The target is the group-specific protein from Bacillus, possibly a single domain of it.

Target sequence: MPKKKIEDFLTDSEKEELIENYKCLREARTKREANHFGEVVNHLLNKAKKRIIEDAGIPDENAATIQTKRKALF

Starting antibody Fv, numbered sequentially along each chain: VH: QVQLVESGPGRVKPSQTLSLTCTVSGDSGLDGGALLNWIRQPAGKELEWIGRIFVRGITRYNPSLKSRVTISVDRSKNEFSLTLNSVTAADTAVYFCGRSESLSPGGYWGQGTLVTVSS VL: AIQMTQSPSTLSASVGDRVTITCRASQDIYDNLAWYQQKPGKAPKLLIYDASNLQSGVPTRFSGSGSGTEFTLTISSLQPDDFASYYCQQYASSYTFGRGTKVEIK

Structure prediction before any mutation:
């Protein structure tokens, strides 16, 4: 069974949004900007995490062991 | 508070280029996270998405218009633009510009500008 | 491209009626769906985002449900202000609007 990646659980548009908000977070000059971009990034990663759990049939108590491959998305 | 205003000619001749500018005003202006859209609606017809741009990045266009459309942004002026080449009567529509903070819509829209393609 | 099939095209209803409008996506879009209200001569107004989240300032008689490929907008008790056109929009891959549903007075 091929190994599934976090990007397999994001739509084309969500991947674009994730990448763009990571870029903006790296370049943020104020705490307000960093919080906004960080919130968008976390929201998208949480969506993908939930979709990974649903696809695998893993109970929620095991969700913390699912690896998020943030680096692979950039 | 963010406000968007579309501007440009109200009439364009067939085969010419339609050019519109959306001016974004307010505290947030065109910050780096903004997602900017153009949509249009012919009289009595459905909404059609033209394209979008992240202000620092990727553009995406409606495949049916991709060969004729360009969207660009000028952060120094808080403006973004639409260029649609080789227009016909089918391009007559009300054009709206929009801004959101994410792909989930619910940002801000202009009131629209009518562009008529006629000789 | 993801196609959105919206039904019905036109709906006749009376004040107080429960109104249901459906959109079907040509592929799984998770919850990446919005509903808009539009009145003649005006920009679309966002009602629902992420399939079921009510936009701030929108009356609670509006609700959205569904995920994957099938989505529903419901108006629990139609009011005079609700006679308008309604559009769904997917944002999973680019954007696609449904063809709209015109809600008319019966």
């Amino acid at each position: 069974m091929p190994k599934k990646k976090i990007e397999d659980f994001l739509t084309d548009s969500e991947k674009e949004e994730l990448i763009e908000n990571y870029k903006c977070l790296r370049e943020a000059r104020t705490k307000r900007e960093a919080n906004h971009f960080g919130e968008v990034v976390n929201h998208l990663l949480n969506k993908a995490k939930k979709r990974i759990i649903e696809d695998a049939g893993i109970p929620d108590e095991n969700a913390a062991t699912i690896q998020t491959k943030r680096k692979a998305l950039f | 508070q963010v406000q968007l205003v579309e501007s440009g000619p109200g009439r364009v001749k067939p085969s010419q280029t339609l050019s519109l500018t959306c001016t974004v005003s307010g505290d947030s202006g065109l910050d780096g996270g903004a997602l900017l859209n153009w949509i249009r609606q012919p009289a009595g017809k459905e909404l059609e998405w033209i394209g979008r741009i992240f202000v620092r990045g990727i553009t995406r266009y409606n495949p049916s218009l991709k060969s004729r459309v360009t969207i660009s942004v000028d952060r120094s002026k808080n403006e973004f633009s639409l260029t649609l080449n080789s227009v016909t009567a089918a391009d007559t529509a009300v054009y709206f510009c929009g801004r959101s903070e994410s792909l989930s819509p619910g940002g801000y829209w202009g009131q629209g500008t009518l562009v008529t393609v006629s000789s | 491209a993801i196609q959105m099939t919206q039904s019905p095209s036109t709906l006749s209803a009376s004040v107080g009626d429960r109104v249901t409008i459906t959109c079907r996506a040509s592929q799984d879009i998770y919850d990446n769906l919005a509903w808009y209200q539009q009145k003649p001569g005006k920009a679309p107004k966002l009602l629902i985002y992420d399939a079921s989240n009510l936009q701030s300032g929108v009356p609670t008689r509006f609700s959205g449900s569904g995920s994957g490929t099938e989505f529903t907008l419901t108006i629990s008790s139609l009011q005079p202000d609700d006679f308008a056109s309604y559009y769904c929009q997917q944002y999973a891959s680019s954007y696609t609007f449904g063809r709209g549903t015109k809600v008319e007075i019966k």

All structures here, and all verdicts on binding, are computed rather than measured.

Would the heavy-chain F54L variant outcompete the starting design for the target? Plausibly not; the two are predicted to be evenly matched. In CDR-H2, phenylalanine lies against target E16, E17 and E20, while the smaller leucine reaches only E20. Heavy-chain R52 switches its salt bridge from target E16 to E20, and such rearrangements may compensate. The starting design remains the parent sequence, the one each round builds on.

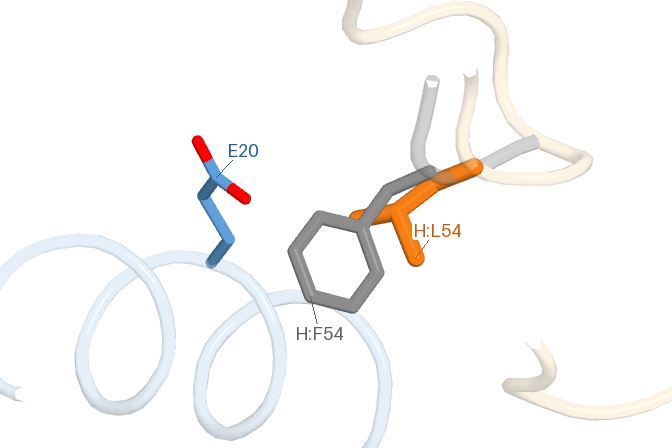
Heavy-chain F54L beside target E20, with the old side chain gray, the new one orange and target residues blue. Only one of the repeated predictions is pictured each time, with dashes for its possible hydrogen bonds; the text counts only contacts that most of the models share.

How does heavy-chain L103M with light-chain Y30E affect complex formation? It is predicted to be strongly disfavoured, and the pair is dropped. Leucine in CDR-H3 rests on target S13 and E17, and tyrosine in CDR-L1 on target T11 and R51. The variant cannot be placed reliably on the target, so its contacts are unknown, and neither change can be singled out.

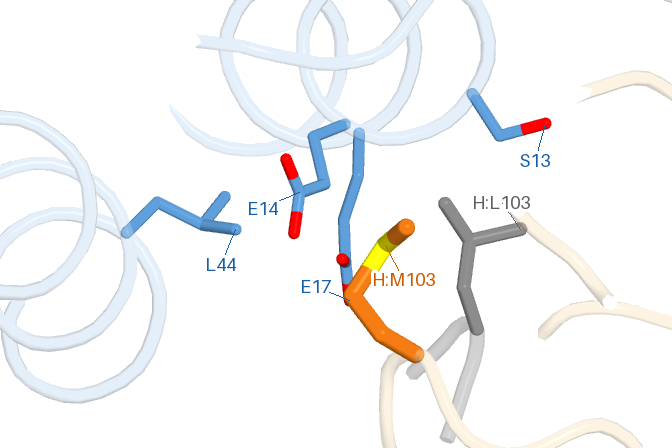
Heavy-chain L103M, overlaid on the parent pose, with target S13, E14, E17 and L44.

What happens to binding with heavy-chain F54Y and light-chain S94G? It is predicted to stay put, so neither is kept. Tyrosine gives up target E16, holds E17 and E20, and adds a hydrogen bond to N21. In CDR-L3, position 94 bonds to target S13 through the backbone, which glycine can still do.

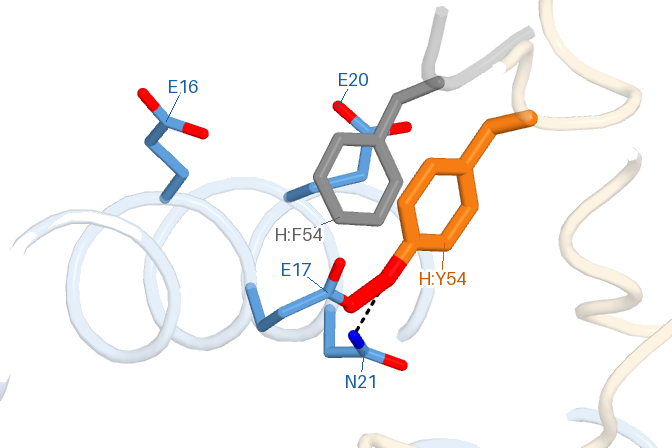
Heavy-chain F54Y with target E16, E17, E20 and N21.

What is the net effect of heavy-chain R56A on binding? None is predicted, and the parent sequence stands. This CDR-H2 arginine forms a salt bridge with target E27, whereas alanine only grazes E20. The bridge seems dispensable, perhaps because charges near water gain little by pairing.

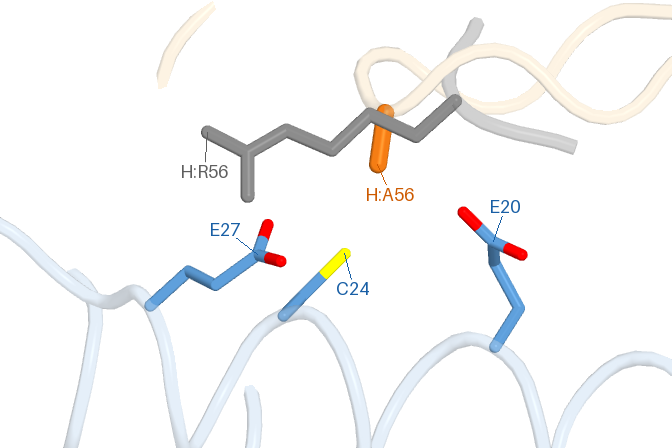
Heavy-chain R56A with target E20, C24 and E27.

True or false: the heavy-chain L103I variant binds less tightly than the parent sequence? False; it is predicted to bind more tightly, and becomes the new parent sequence. Isoleucine keeps leucine's contacts with target S13 and E17, including the backbone hydrogen bond to E17, and adds E14. Light-chain N32 and A92 gain hydrogen bonds to target T11 and D12, respectively. Branching closer to the backbone may fit this stretch of helix better.

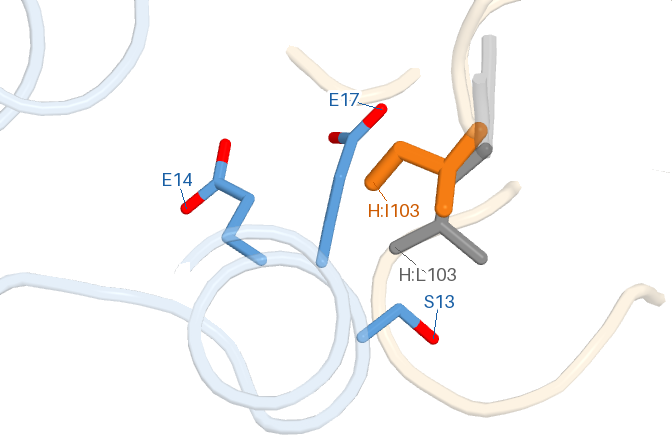
Heavy-chain L103I with target S13, E14 and E17.

Would light-chain Y30F outcompete the parent sequence? Plausibly not; they look level in the prediction, and tyrosine stays. Phenylalanine still covers target T11 and R51 and also meets F9, suggesting that the ring matters more than the hydroxyl.

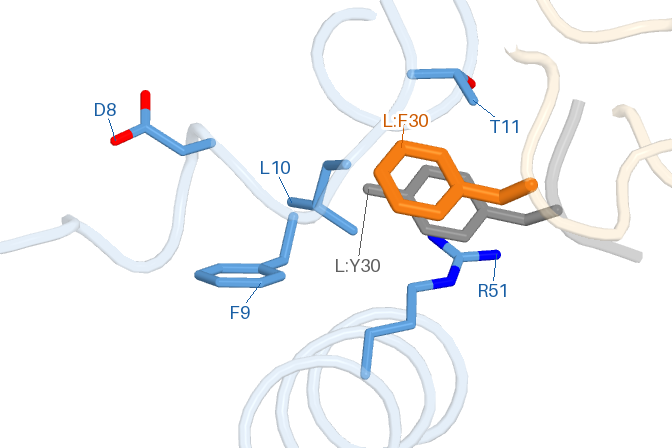
Light-chain Y30F with target F9, T11 and R51.

How should heavy-chain R56G affect complex formation? It is predicted to leave it unaffected, and is not adopted. In the current parent sequence, arginine touches target C24 and pairs with E27 and E33, while glycine makes no lasting contact. As with alanine, losing the charge appears to cost little.

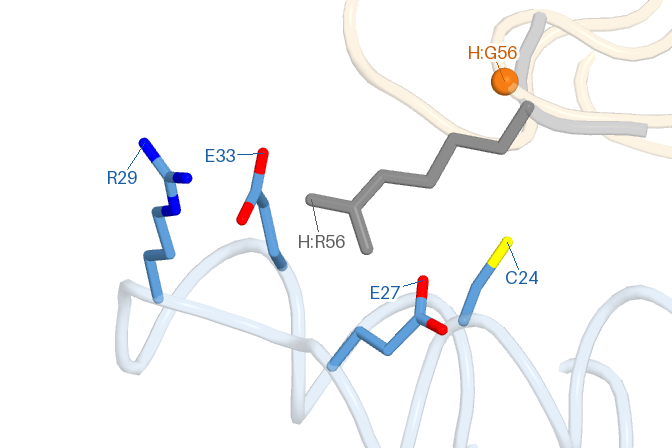
Heavy-chain R56G with target C24, E27 and E33.

What happens to binding in the heavy-chain G32W variant? It likely stays put in the model, so glycine remains. This CDR-H1 glycine scarcely reaches target F37. Tryptophan lies against E33 and F37 and hydrogen-bonds to E33, but heavy-chain R56 loses its bridge to that glutamate. Added contact does not guarantee a gain.

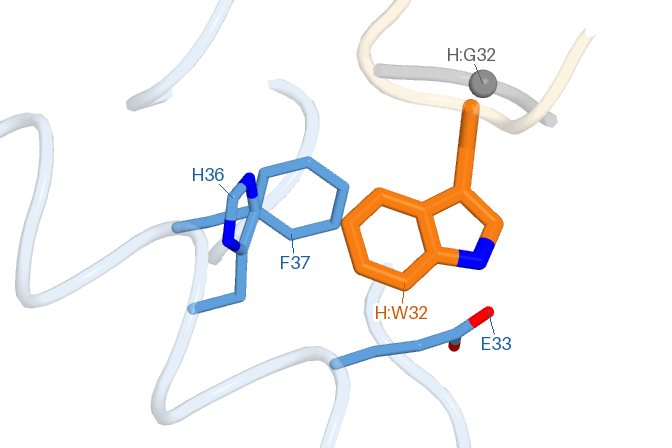
Heavy-chain G32W with target E33, H36 and F37.

What is the net effect of heavy-chain F54M with light-chain D31M? A net loss in binding is predicted, and both are discarded. Methionine 54 retains only target E20. Aspartate 31 in CDR-L1 bridges target K47 and R51, whereas methionine merely brushes R51. Leucine at 54 shed the same contacts without penalty, so the lost bridges are the likelier cause, though this round cannot separate the changes.

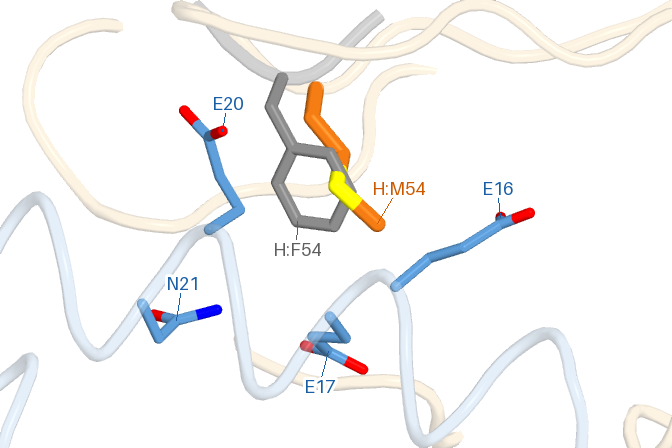
Heavy-chain F54M with target E16, E17, E20 and N21.

True or false: light-chain Y30D binds less tightly than the parent sequence? True, and by a wide predicted margin, so it is rejected. Tyrosine covers target T11 and R51, but with aspartate no dependable pose emerges. An acid might seem a natural partner for R51, yet this spot apparently needs a broad ring. That would also fit the earlier round containing Y30E.

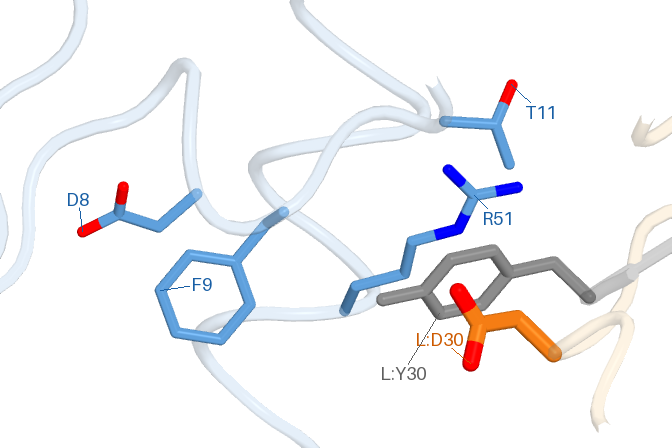
Light-chain Y30D with target D8, F9, T11 and R51.

Would light-chain Y30W/N32Q outcompete the parent sequence? No, it is predicted to lose, and is set aside. Tryptophan keeps target T11 and R51 and adds F9. Nearby in CDR-L1, asparagine 32 hydrogen-bonds to target T11 and E14, but glutamine holds only E14. Light-chain D31 also loses its bridge to target K47. A disturbed polar network may be responsible, though neither change is tested alone.

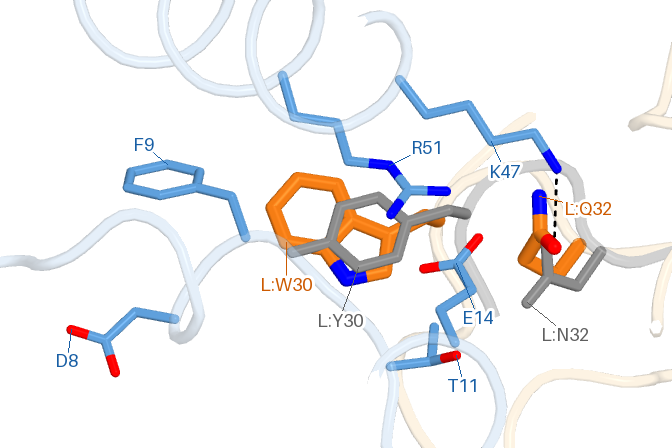
Light-chain Y30W/N32Q with target F9, T11, E14, K47 and R51.

What does heavy-chain G33R do to complex formation? It is predicted to favour it, and joins the parent sequence. Glycine in CDR-H1 hardly meets target H36 and F37, while arginine lies against both and against target R32. The extra packing from its long side chain presumably outweighs having two positive charges close together.

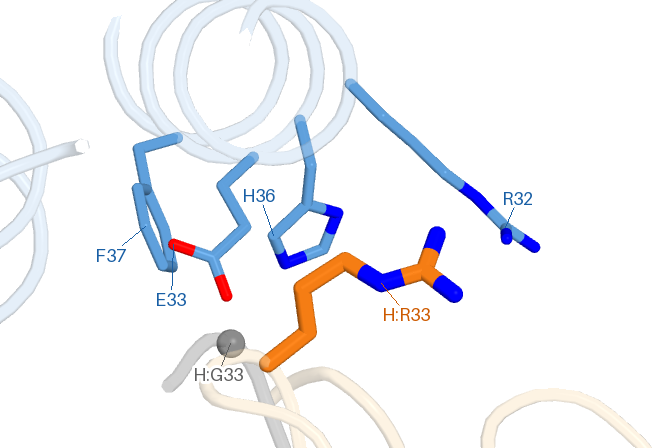
Heavy-chain G33R with target R32, E33, H36 and F37.

What happens to binding with light-chain Y30W/D31E? It is expected to stay put, and neither change is carried forward. Tryptophan adds target L10 to the contacts with F9, T11 and R51, and glutamate preserves the bridges to target K47 and R51. A ring and an acid seem to suffice here, which casts suspicion on N32Q in the earlier pair.

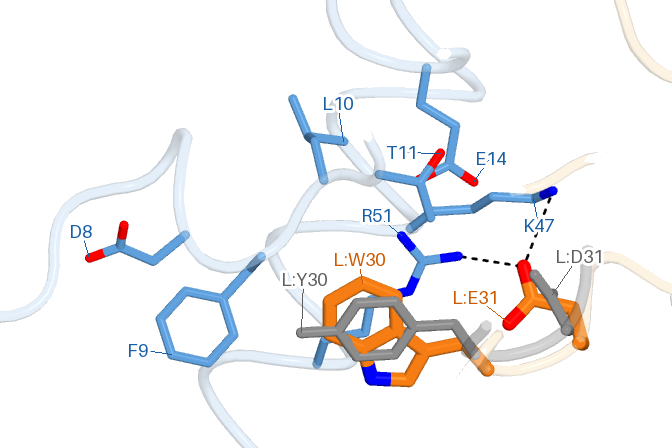
Light-chain Y30W/D31E with target F9, L10, T11, K47 and R51.

What is the net effect of light-chain N32R? A net gain in binding is predicted, and the change is kept. Asparagine hydrogen-bonds to target T11 and E14. Arginine gives up T11, forms a salt bridge with E14 and lies along K47, despite the positive charges of target K47 and R51. Light-chain D31 also no longer sits close to the like-charged target E14. Charge pairing, which glutamine could not offer, may explain the gain.

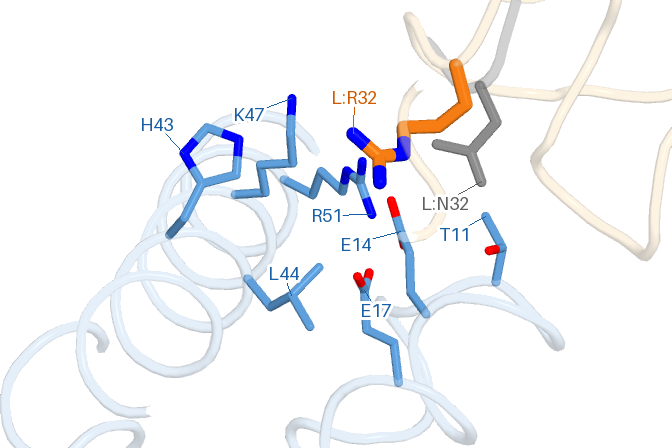
Light-chain N32R with target T11, E14, K47 and R51.

True or false: light-chain S93N binds less tightly than the parent sequence? False; predicted binding is roughly equal, and serine stays. This CDR-L3 serine hydrogen-bonds to target D12, while asparagine only skims D12 and S13, so the bond probably contributes little.

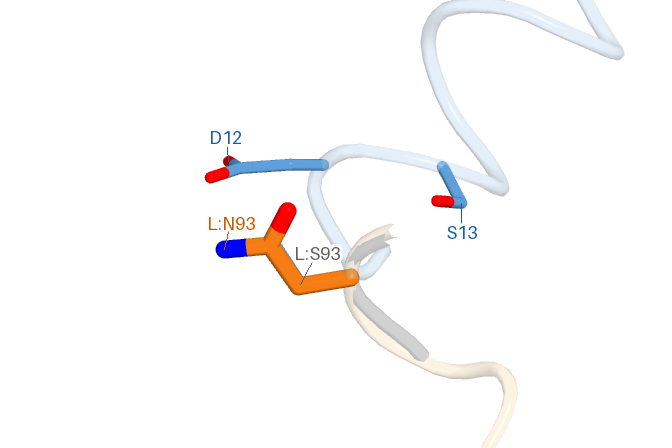
Light-chain S93N with target D12 and S13.

Would heavy-chain G32F with light-chain S94R outcompete the parent sequence? Yes, the prediction is that it would, and both are adopted. Glycine barely reaches target E33 and F37, whereas phenylalanine spreads across R32, E33, H36 and F37. Arginine 94 simply keeps the backbone hydrogen bond to target S13. The new packing is a tempting explanation, but tryptophan at heavy-chain 32 brought no gain in an earlier parent sequence, and neither change is isolated.

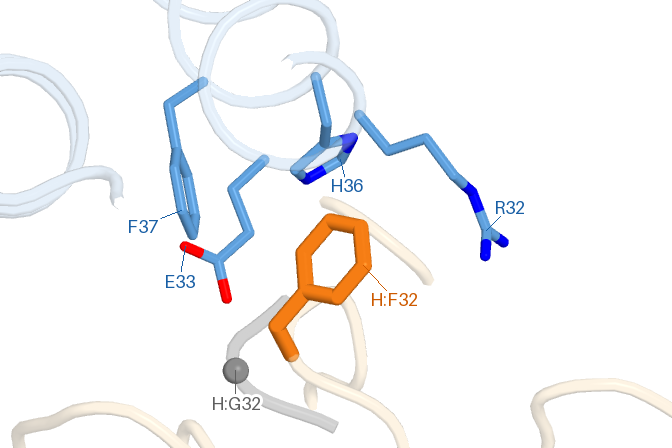
Heavy-chain G32F with target R32, E33, H36 and F37.

The best design overall carries heavy-chain G32F/G33R/L103I and light-chain N32R/S94R. It is predicted to bind far better than the starting design, with a confidently modelled interface.

Final sequence: VH: QVQLVESGPGRVKPSQTLSLTCTVSGDSGLDFRALLNWIRQPAGKELEWIGRIFVRGITRYNPSLKSRVTISVDRSKNEFSLTLNSVTAADTAVYFCGRSESISPGGYWGQGTLVTVSS VL: AIQMTQSPSTLSASVGDRVTITCRASQDIYDRLAWYQQKPGKAPKLLIYDASNLQSGVPTRFSGSGSGTEFTLTISSLQPDDFASYYCQQYASRYTFGRGTKVEIK

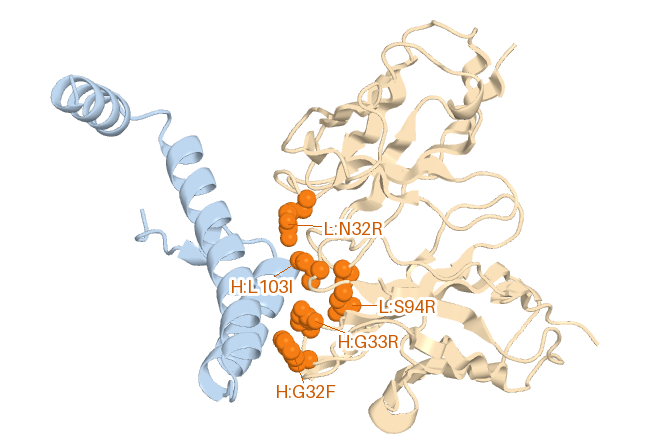
The final complex, with the target pale blue, the binder pale orange and side chains that differ from the start as orange spheres.

Against this target, the predictions favour a light chain with an aromatic ring at 30 over target T11 and R51, an acid at 31 facing target K47 and R51, and arginine at 32 paired with target E14. In the heavy chain, they favour isoleucine at 103 against target S13, E14 and E17, and arginine at 33 against target H36. Phenylalanine at heavy-chain 32 covers the same helix, though its benefit is seen only together with light-chain S94R.

The final model also has salt bridges from heavy-chain R52 and R60 to target E16 and from light-chain D50 to target K47, plus backbone bonds from light-chain A92 to target T11 and S13. No round changes these residues, so their importance is untested. Heavy-chain 54 and 56 and light-chain 93 and 94 appear more forgiving.

Above all, the predictions argue against an acid at light-chain 30. Less firmly, since the evidence comes from paired changes, they discourage removing the acid at light-chain 31 or placing glutamine at light-chain 32.